# Designing a minibinder against Nitrososphaerota cytidylate kinase

This site on cytidylate kinase from Nitrososphaerota poses a mixed chemical problem. A strand edge offers backbone hydrogen bonds, the helix beside it presents both nonpolar and charged side chains, and the surrounding loops add further charges. A 66-residue minibinder has to match them with one surface.

Target sequence: MSKVVICVSGFAGSGKSTLCRKLAEALNLRYVSGGDGLKLLAIERGYSPGGEEWWETSEGFKFLEERLKNPEFDKEVDRKLLELAEEGNIVIDSWVLPWLYKGGFNIWLKAKPEVRAKRLSERSKVSVEEARKMLQRRDRESSDLYRRLYGIELGKDFEPFHLILDTSNLDEESVFKIALTAVREFFKL

Starting binder: MSRSDIRLTITAAGIDRGRLWVRLDGNNGSEVILKMPPDAVEDMTMPEKAELMRKIVRLMIRQLAR

Co-folded model of the target and the binder:
């Protein structure tokens, strides 16, 4: 009997959380996010995280800098995600788990920077230009973090991924149909 | 009419570091890359991986056609 583990990765604005939620619902799987685990650690350190937009706020960037100084934050969350992956029956939103866990089906969602900026602008009600600056900073600082923690070149090295999907010209339903088709056949569901 | 069909076409395929892969491009500019697991860490034979890849591709094309 195959253990079902799906990992979804991608930079902010690529559509990860929507896809994860749709896959988990369609396949009756648990859904967990590494970002949610990190938000719990941020609360312990006096931050007040909100939704997905919080990562591009001044608080979010301050916490990102703190993570660079305290590698155990990410390592603790990632260790827990590995434990959950070993149990199976799960969709995991994680940038690094595809590099750490063998046996899952790993999806990278990519999108053009201008498309990501437009999506963030609409969701967070900021200008496209401000969204672009926020995403450029987040991409750079997150990439630096994972290079230092794990030696991973996010968005440039795709070795562990099975499906790389450009969402720039796809609606959420089309992204879901493509991913669901691949996952079902991979796990014989 | 506000809805358009997405027609995916295979535009490239090959083997990269022991992994079978295929690229599909959509008439709307979308891109899909599908890669099978590496030989050394998977219990499927290369013919089985190729058959799985072909089945996934066929189904993806069907799901998006309108």
């Amino acid at each position: 009997m195959s253990k079902v583990v799906i990992c979804v990765s991608g930079f902010a604005g690529s559509g990860k959380s929507t896809l994860c939620r749709k896959l988990a619902e369609a396949l009756n799987l648990r859904y967990v996010s590494g970002g949610d685990g990190l938000k719990l650690l941020a609360i312990e350190r006096g931050y007040s995280p909100g939704g997905e937009e919080w990562w591009e706020t001044s608080e979010g960037f301050k916490f990102l800098e703190e993570r660079l100084k305290n590698p155990e934050f990410d390592k603790e969350v990632d260790r827990k995600l590995l434990e959950l992956a070993e149990e199976g029956n799960i969709v995991i939103d994680s940038w690094v788990l595809p590099w750490l866990y063998k046996g899952g089906f790993n999806i990278w969602l990519k999108a053009k920077p201008e498309v990501r900026a437009k999506r963030l602008s609409e969701r967070s009600k900021v200008s496209v230009e401000e969204a672009r600056k926020m995403l450029q900073r987040r991409d750079r600082e997150s990439s630096d973090l994972y290079r230092r923690l794990y030696g991973i070149e996010l968005g440039k090295d795709f070795e562990p991924f099975h499906l790389i999907l450009d969402t720039s010209n796809l609606d959420e339903e089309s992204v879901f149909k493509i991913a669901l088709t691949a996952v079902r056949e991979f796990f014989k569901l | 009419m506000s809805r358009s069909d997405i027609r995916l076409t295979i535009t490239a395929a090959g083997i990269d570091r022991g992994r079978l892969w295929v690229r599909l491009d959509g008439n709307n500019g979308s891109e899909v890359i599908l890669k099978m697991p590496p030989d050394a860490v998977e219990d499927m034979t290369m013919p089985e991986k190729a058959e799985l890849m072909r089945k996934i591709v066929r189904l993806m094309i069907r799901q998006l056609a309108r």

All structures here are computational predictions, and all outcomes are calculated from their interfaces rather than measured.

Residues numbered above 100 below are the target's, and the rest are the binder's. At the start, binder strand 3 pairs with the target backbone at H162, I164 and D166, while the binder's helix lies along the target helix from S174 to E185. Each round edits the parent sequence, the best design so far, and edits carry forward only where stated.

## Round 1: R17H and E31D

Loop residue R17 grazes target E159. On strand 3, E31 forms a salt bridge with K110 and pairs backbones with the like-charged D166. Together, R17H and E31D likely make the binder looser than the parent sequence.

D31 keeps the same interactions, while H17 has no lasting contact. These small differences do not clearly explain the loss.

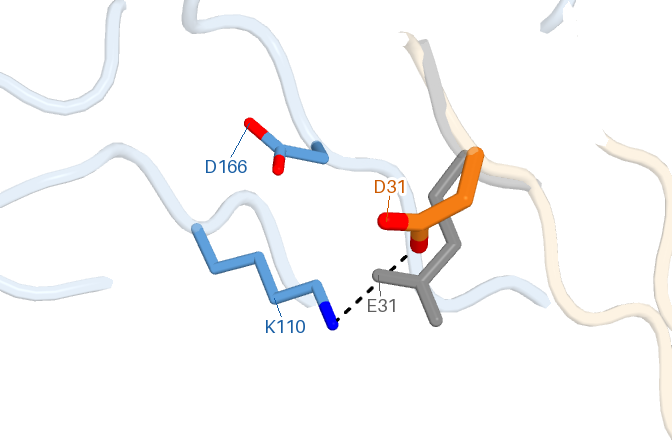
E31D beside target K110 and D166, with the old side chain gray, the new one orange and target residues blue. Here and below, any dashes link polar atoms that lie close in one sampled model; only those that persist from model to model count as bonds in the text.

## Round 2: P37Y and I56W

Loop residue P37 rests against target H162 and F186, and helix residue I56 against A182 and E185. In the double variant, predicted recognition of the target is far poorer.

Y37 keeps only F186, W56 trades A182 for F105, and V32, L52 and L64 lose packing. The large rings may crowd the interface, though this round cannot separate their effects.

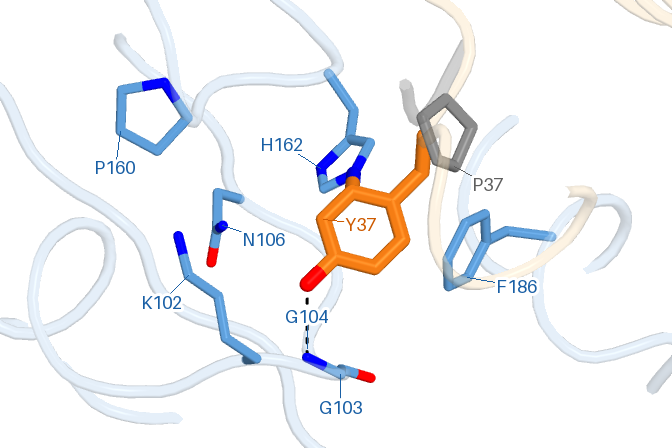
P37Y with target residues including G103, P160, H162 and F186.

## Round 3: S30Y

S30, on strand 3, sits against target L170. The S30Y variant is predicted to bind the target far worse.

Y30 still meets L170, but N28 loses a hydrogen bond to the N169 backbone, and L59 and L64 lose T181 and K177, respectively. The ring probably needs more room than this position offers.

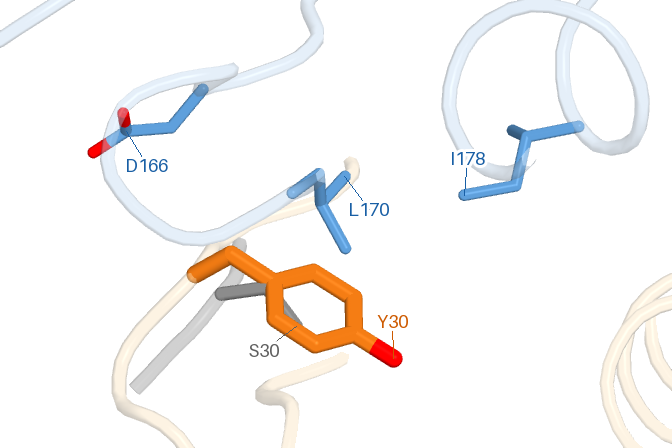
S30Y with target D166, L170 and I178.

## Round 4: Q63E and L64I

Near the end of the binder's helix, Q63 skims target K177 and T181, while L64 lies against S174, K177 and I178. Introduced into the parent sequence, Q63E and L64I produce a gain in predicted binding, and both carry forward.

E63 remains a marginal contact, I64 keeps S174 and I178 but leaves K177, and L59 loses T181. A negative charge near K177 might help, but no salt bridge appears, and neither edit can be credited alone.

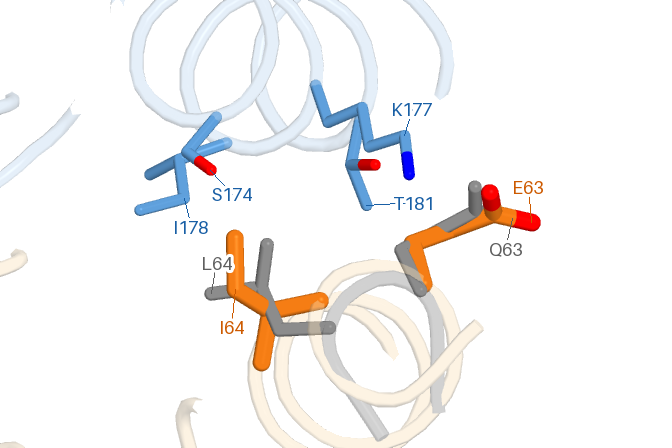
Q63E and L64I with target S174, K177, I178 and T181.

## Round 5: V32I

V32, on strand 3, contacts target I178. V32I likely leaves the binder neither tighter nor looser than the parent sequence.

I32 reaches L165 as well as I178. There seems to be room for the extra carbon, but little reward for it.

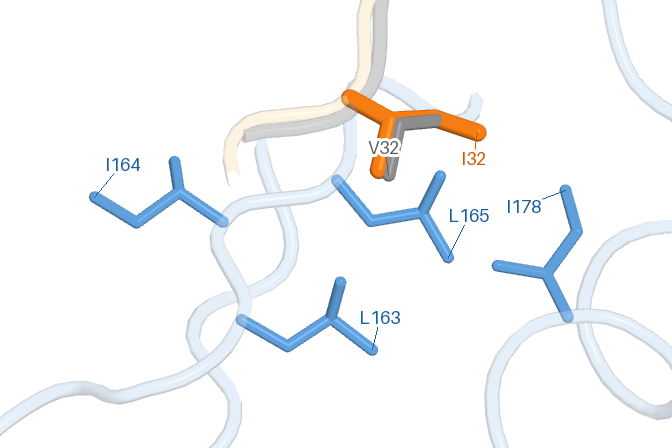
V32I with target L163, I164, L165 and I178.

## Round 6: M60G and I64P

In the helix, M60 covers target I178 and T181, and I64 meets S174 and I178. Swapped into the parent sequence, M60G and I64P severely impair modelled binding.

The binder shifts: G60 makes a backbone hydrogen bond to K177, P64 moves to N169 and L170, and I56 leaves A182 and E185. New contacts, including a salt bridge from E48 to K188, do not compensate. Glycine removes a nonpolar side chain and both replacements tend to destabilize helices, so either could contribute.

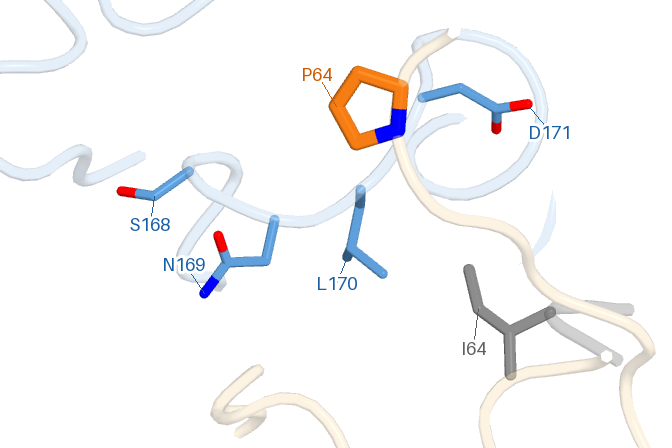
I64P with target S168, N169, L170 and D171, the old binder laid onto the new pose.

## Round 7: A40L

A40 sits in a loop and has no stable contact with the target. The A40L variant's predicted affinity increases, and the edit joins the parent sequence.

L40 nestles against target F105 and F187, probably burying aromatic surface that alanine is too short to reach. Nearby, M36 gains F186 and P37 gains F105. R19 adds a salt bridge to E159, although R19, K35 and L52 give up other contacts.

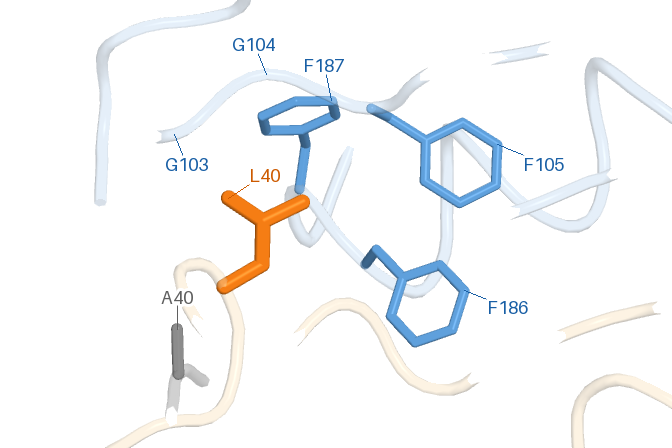
A40L with target F105, F186 and F187, the old binder laid onto the new pose.

## Round 8: D39E

Loop residue D39 touches target G103 and hydrogen-bonds to its backbone. In the D39E variant, computed recognition of the target is intact.

E39 loses the hydrogen bond but lies against both K102 and G103, which may be an even trade.

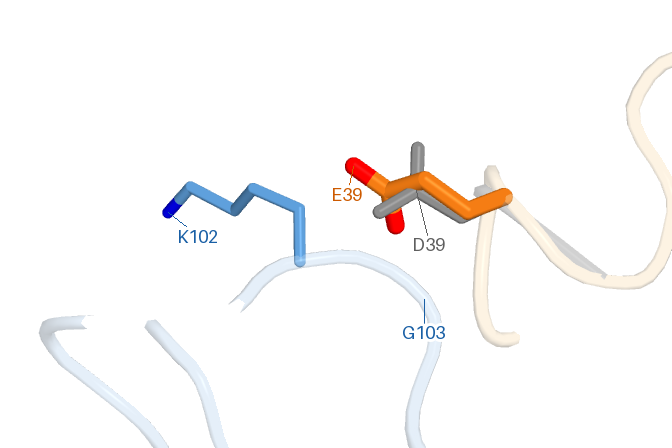
D39E with target K102 and G103.

## Round 9: S30R and K35Q

On strand 3, S30 contacts target L170, while K35 leans on H162 and pairs with its backbone. The variant carrying S30R and K35Q is expected to bind far worse.

R30 leaves L170 and only brushes D166. Q35 keeps H162 and adds hydrogen bonds to the F158 and F161 backbones, but E31, M36 and P37 lose contacts. Bulk at position 30 would fit the S30Y result, although K35Q may share the blame.

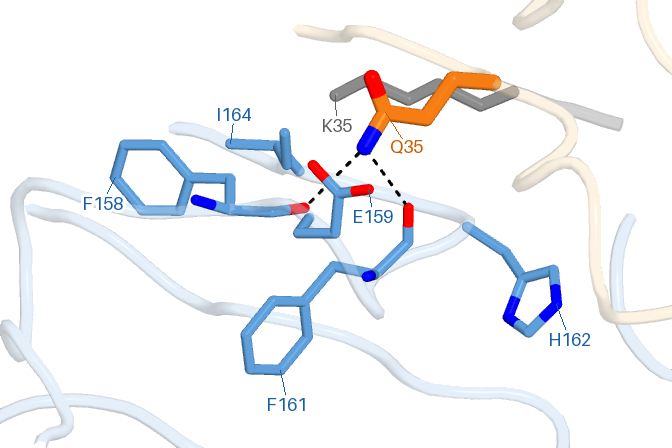
K35Q with target F158, E159, F161, H162 and I164.

## Round 10: R19H

R19, on strand 2, holds target E159 through a salt bridge and a hydrogen bond to its backbone. Introduced into the parent sequence, R19H produces a large loss in predicted binding.

H19 hydrogen-bonds to E159 without the salt bridge, and M36, P37 and D39 lose contacts, despite gains elsewhere. Histidine, shorter and mostly neutral, probably lacks the reach and charge that suit this acidic residue.

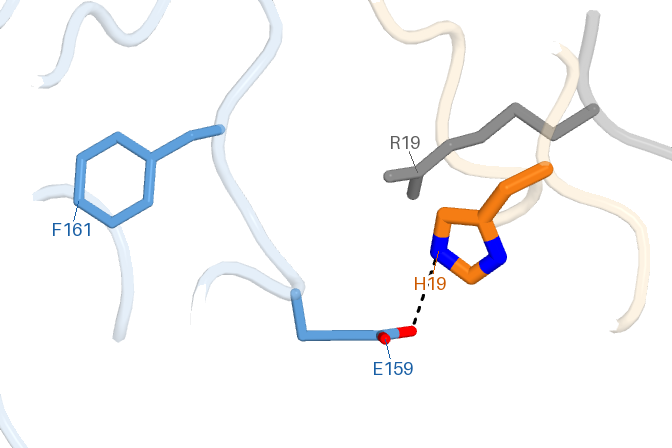
R19H with target E159 and F161.

## Round 11: R3F and K35S

Loop residue R3 forms a salt bridge with target D171, and K35 on strand 3 meets H162 through both packing and backbone pairing. R3F with K35S likely makes a looser binder.

F3 finds no steady partner, S35 keeps only the backbone pairing, and P37 loses F105 and F186. Either the missing salt bridge or the reduced packing could be responsible.

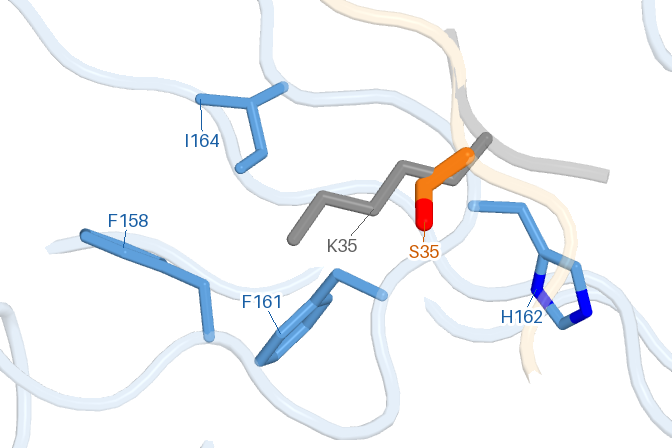
K35S with target F158, F161, H162 and I164.

## Round 12: I6M and E31N

Loop residue I6 lightly touches target L170 and S174, while E31 on strand 3 bridges to K110 and pairs with D166. With I6M and E31N, predicted recognition is essentially unchanged.

M6 settles against L170. N31 loses the salt bridge but keeps the backbone pairing and adds a hydrogen bond to D166. Relief of the repulsion with D166 may offset the lost attraction.

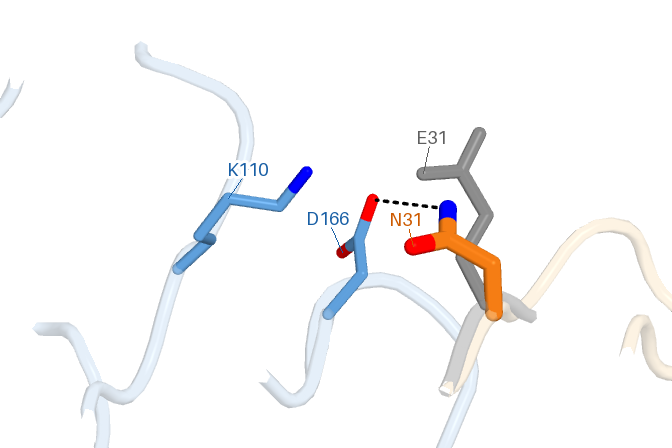
E31N with target K110 and D166.

## Round 13: R19S and I33V

R19 on strand 2 engages the charge and backbone of target E159, and I33 on strand 3 pairs backbones with I164. The variant with R19S and I33V is modelled to bind worse.

V33 keeps the pairing and also rests on I164, but S19 scarcely reaches E159, and M36 and P37 lose aromatic contacts. Given R19H, losing arginine is the likelier cause, though I33V is not tested alone.

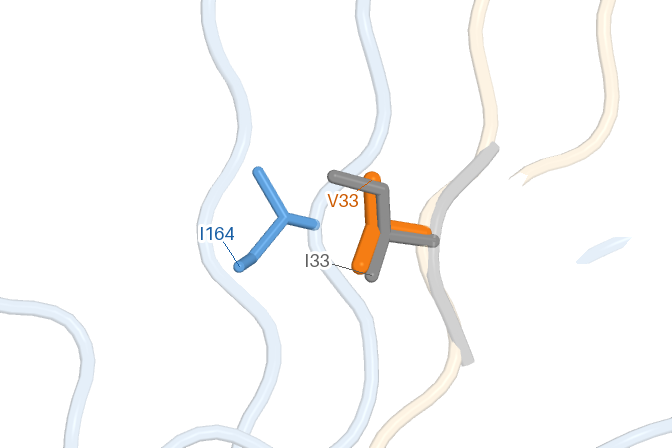
I33V with target I164.

## Round 14: P37Y

In the current parent sequence, loop residue P37 fits among target F105, H162 and F186. Introduced alone, P37Y produces a large loss in computed binding.

Y37 leaves these rings for E159, and D39 loses its packing against G103. Tyrosine is therefore damaging even without I56W, perhaps because compact, rigid proline both fits the space and shapes the loop.

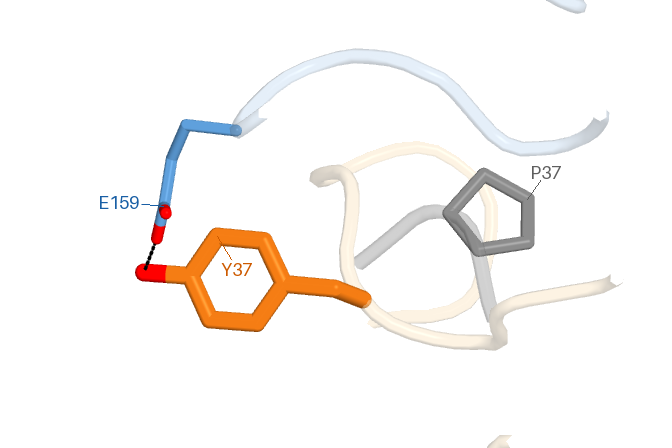
P37Y with target E159, the old binder laid onto the new pose.

## Round 15: P38S

The next loop residue, P38, makes only glancing contact with target H162. Swapped into the parent sequence, P38S does not appreciably alter predicted binding.

S38 has no persistent contact, and K35 gains a hydrogen bond to the F158 backbone. This proline appears to contribute little to the interface.

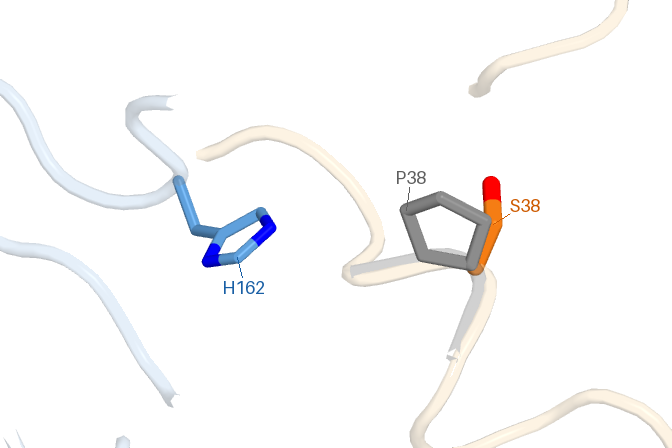
P38S with target H162.

## Round 16: L34Q

L34, on strand 3, lies just within reach of target F105, H162, L163, A182 and F186. The L34Q variant's computed affinity is maintained.

Q34 hydrogen-bonds to the H162 backbone and contacts F186, which may repay the cost of placing a polar group in largely nonpolar surroundings.

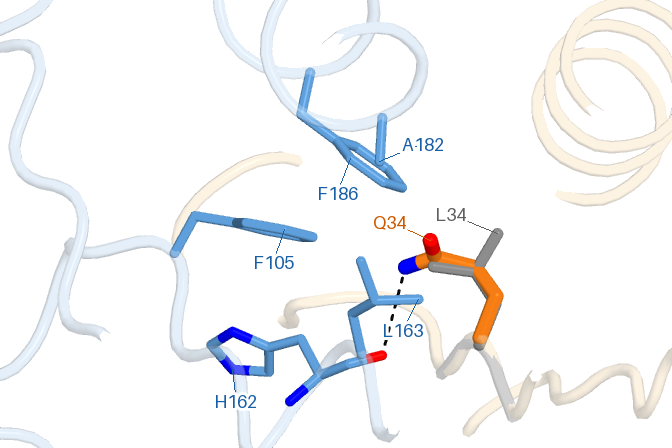
L34Q with target F105, H162, L163, A182 and F186.

## Round 17: S2K and M36E

Both positions lie in loops: S2 has no regular target partner, and M36 rests on F186. S2K and M36E likely make the binder neither tighter nor looser.

K2 stays unengaged, and E36 leaves F186 and only grazes H162. Meanwhile M53 takes up F186, I56 gains A182 and I6 gains L170, which may compensate.

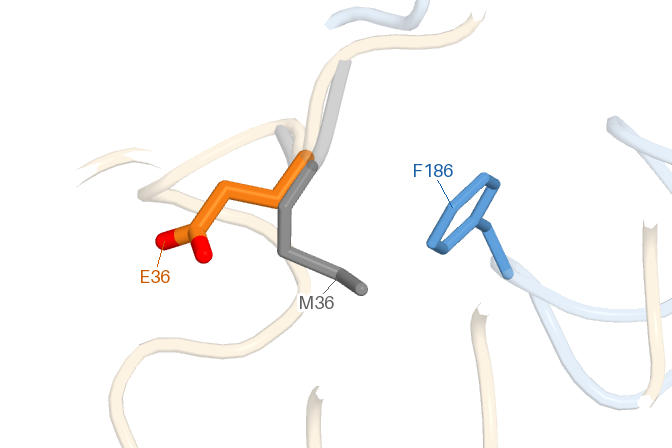
M36E with target F186.

## Round 18: M36E and A65R

Loop residue M36 again starts against target F186, while helix residue A65 has no consistent contact. With M36E and A65R, predicted recognition of the target is preserved.

R65 finds no partner, and E36 skims H162. M53 again meets F186 and I56 meets A182, suggesting that nearby nonpolar residues can stand in for M36.

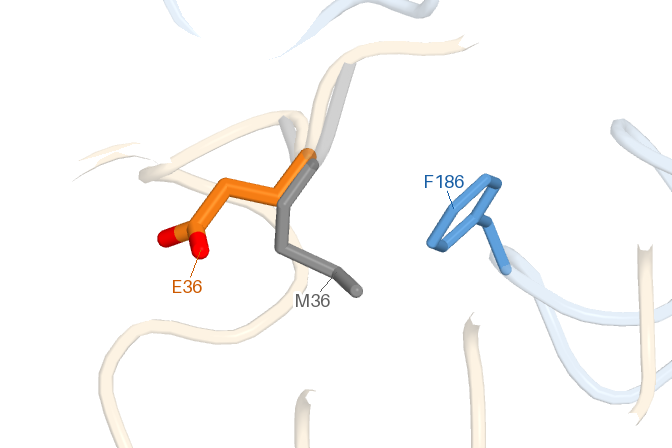
M36E beside target F186.

## The resulting design: A40L, Q63E and L64I

The best design is the parent sequence established in round 7. It is predicted to bind far better than the starting binder, and its interface is modelled with confidence.

Final binder: MSRSDIRLTITAAGIDRGRLWVRLDGNNGSEVILKMPPDLVEDMTMPEKAELMRKIVRLMIREIAR

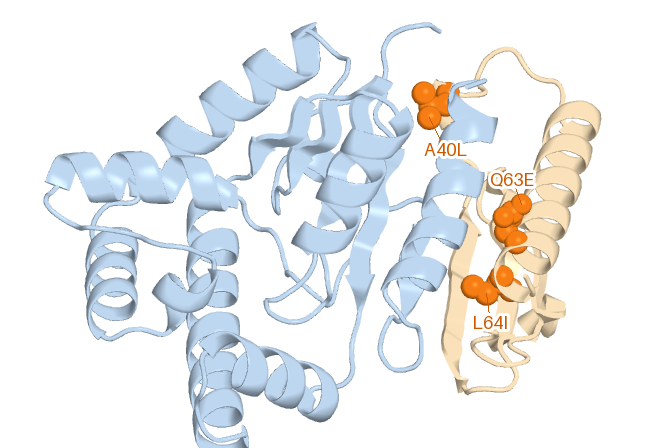
The whole final complex, with the target pale blue, the binder pale orange and the side chains of A40L, Q63E and L64I as orange spheres.

## What this target wants from a binder

The predictions favor backbone pairing from binder positions 31, 33 and 35 to target D166, I164 and H162, with nonpolar packing alongside. The target's aromatic patch of F105, F186 and F187 is best served by proline at 37 and leucine at 40. Along the target helix, the favored design places nonpolar V32, L52, I56, L59, M60 and I64, with K55 bridging to E185. E63 and I64 are supported only as a pair.

At the rim, the predictions favor arginine at 19 facing target E159 and a small residue at 30 beside L170. R3 and K35 are worth keeping, although the evidence comes from combined edits. The substitutions tried at 32, 34, 38 and 39 are tolerated without gain, as are E31N and M36E in their combinations.

The predictions argue against bulky side chains at 30, tyrosine at 37, shorter uncharged residues at 19, and glycine with proline in the helix at 60 and 64.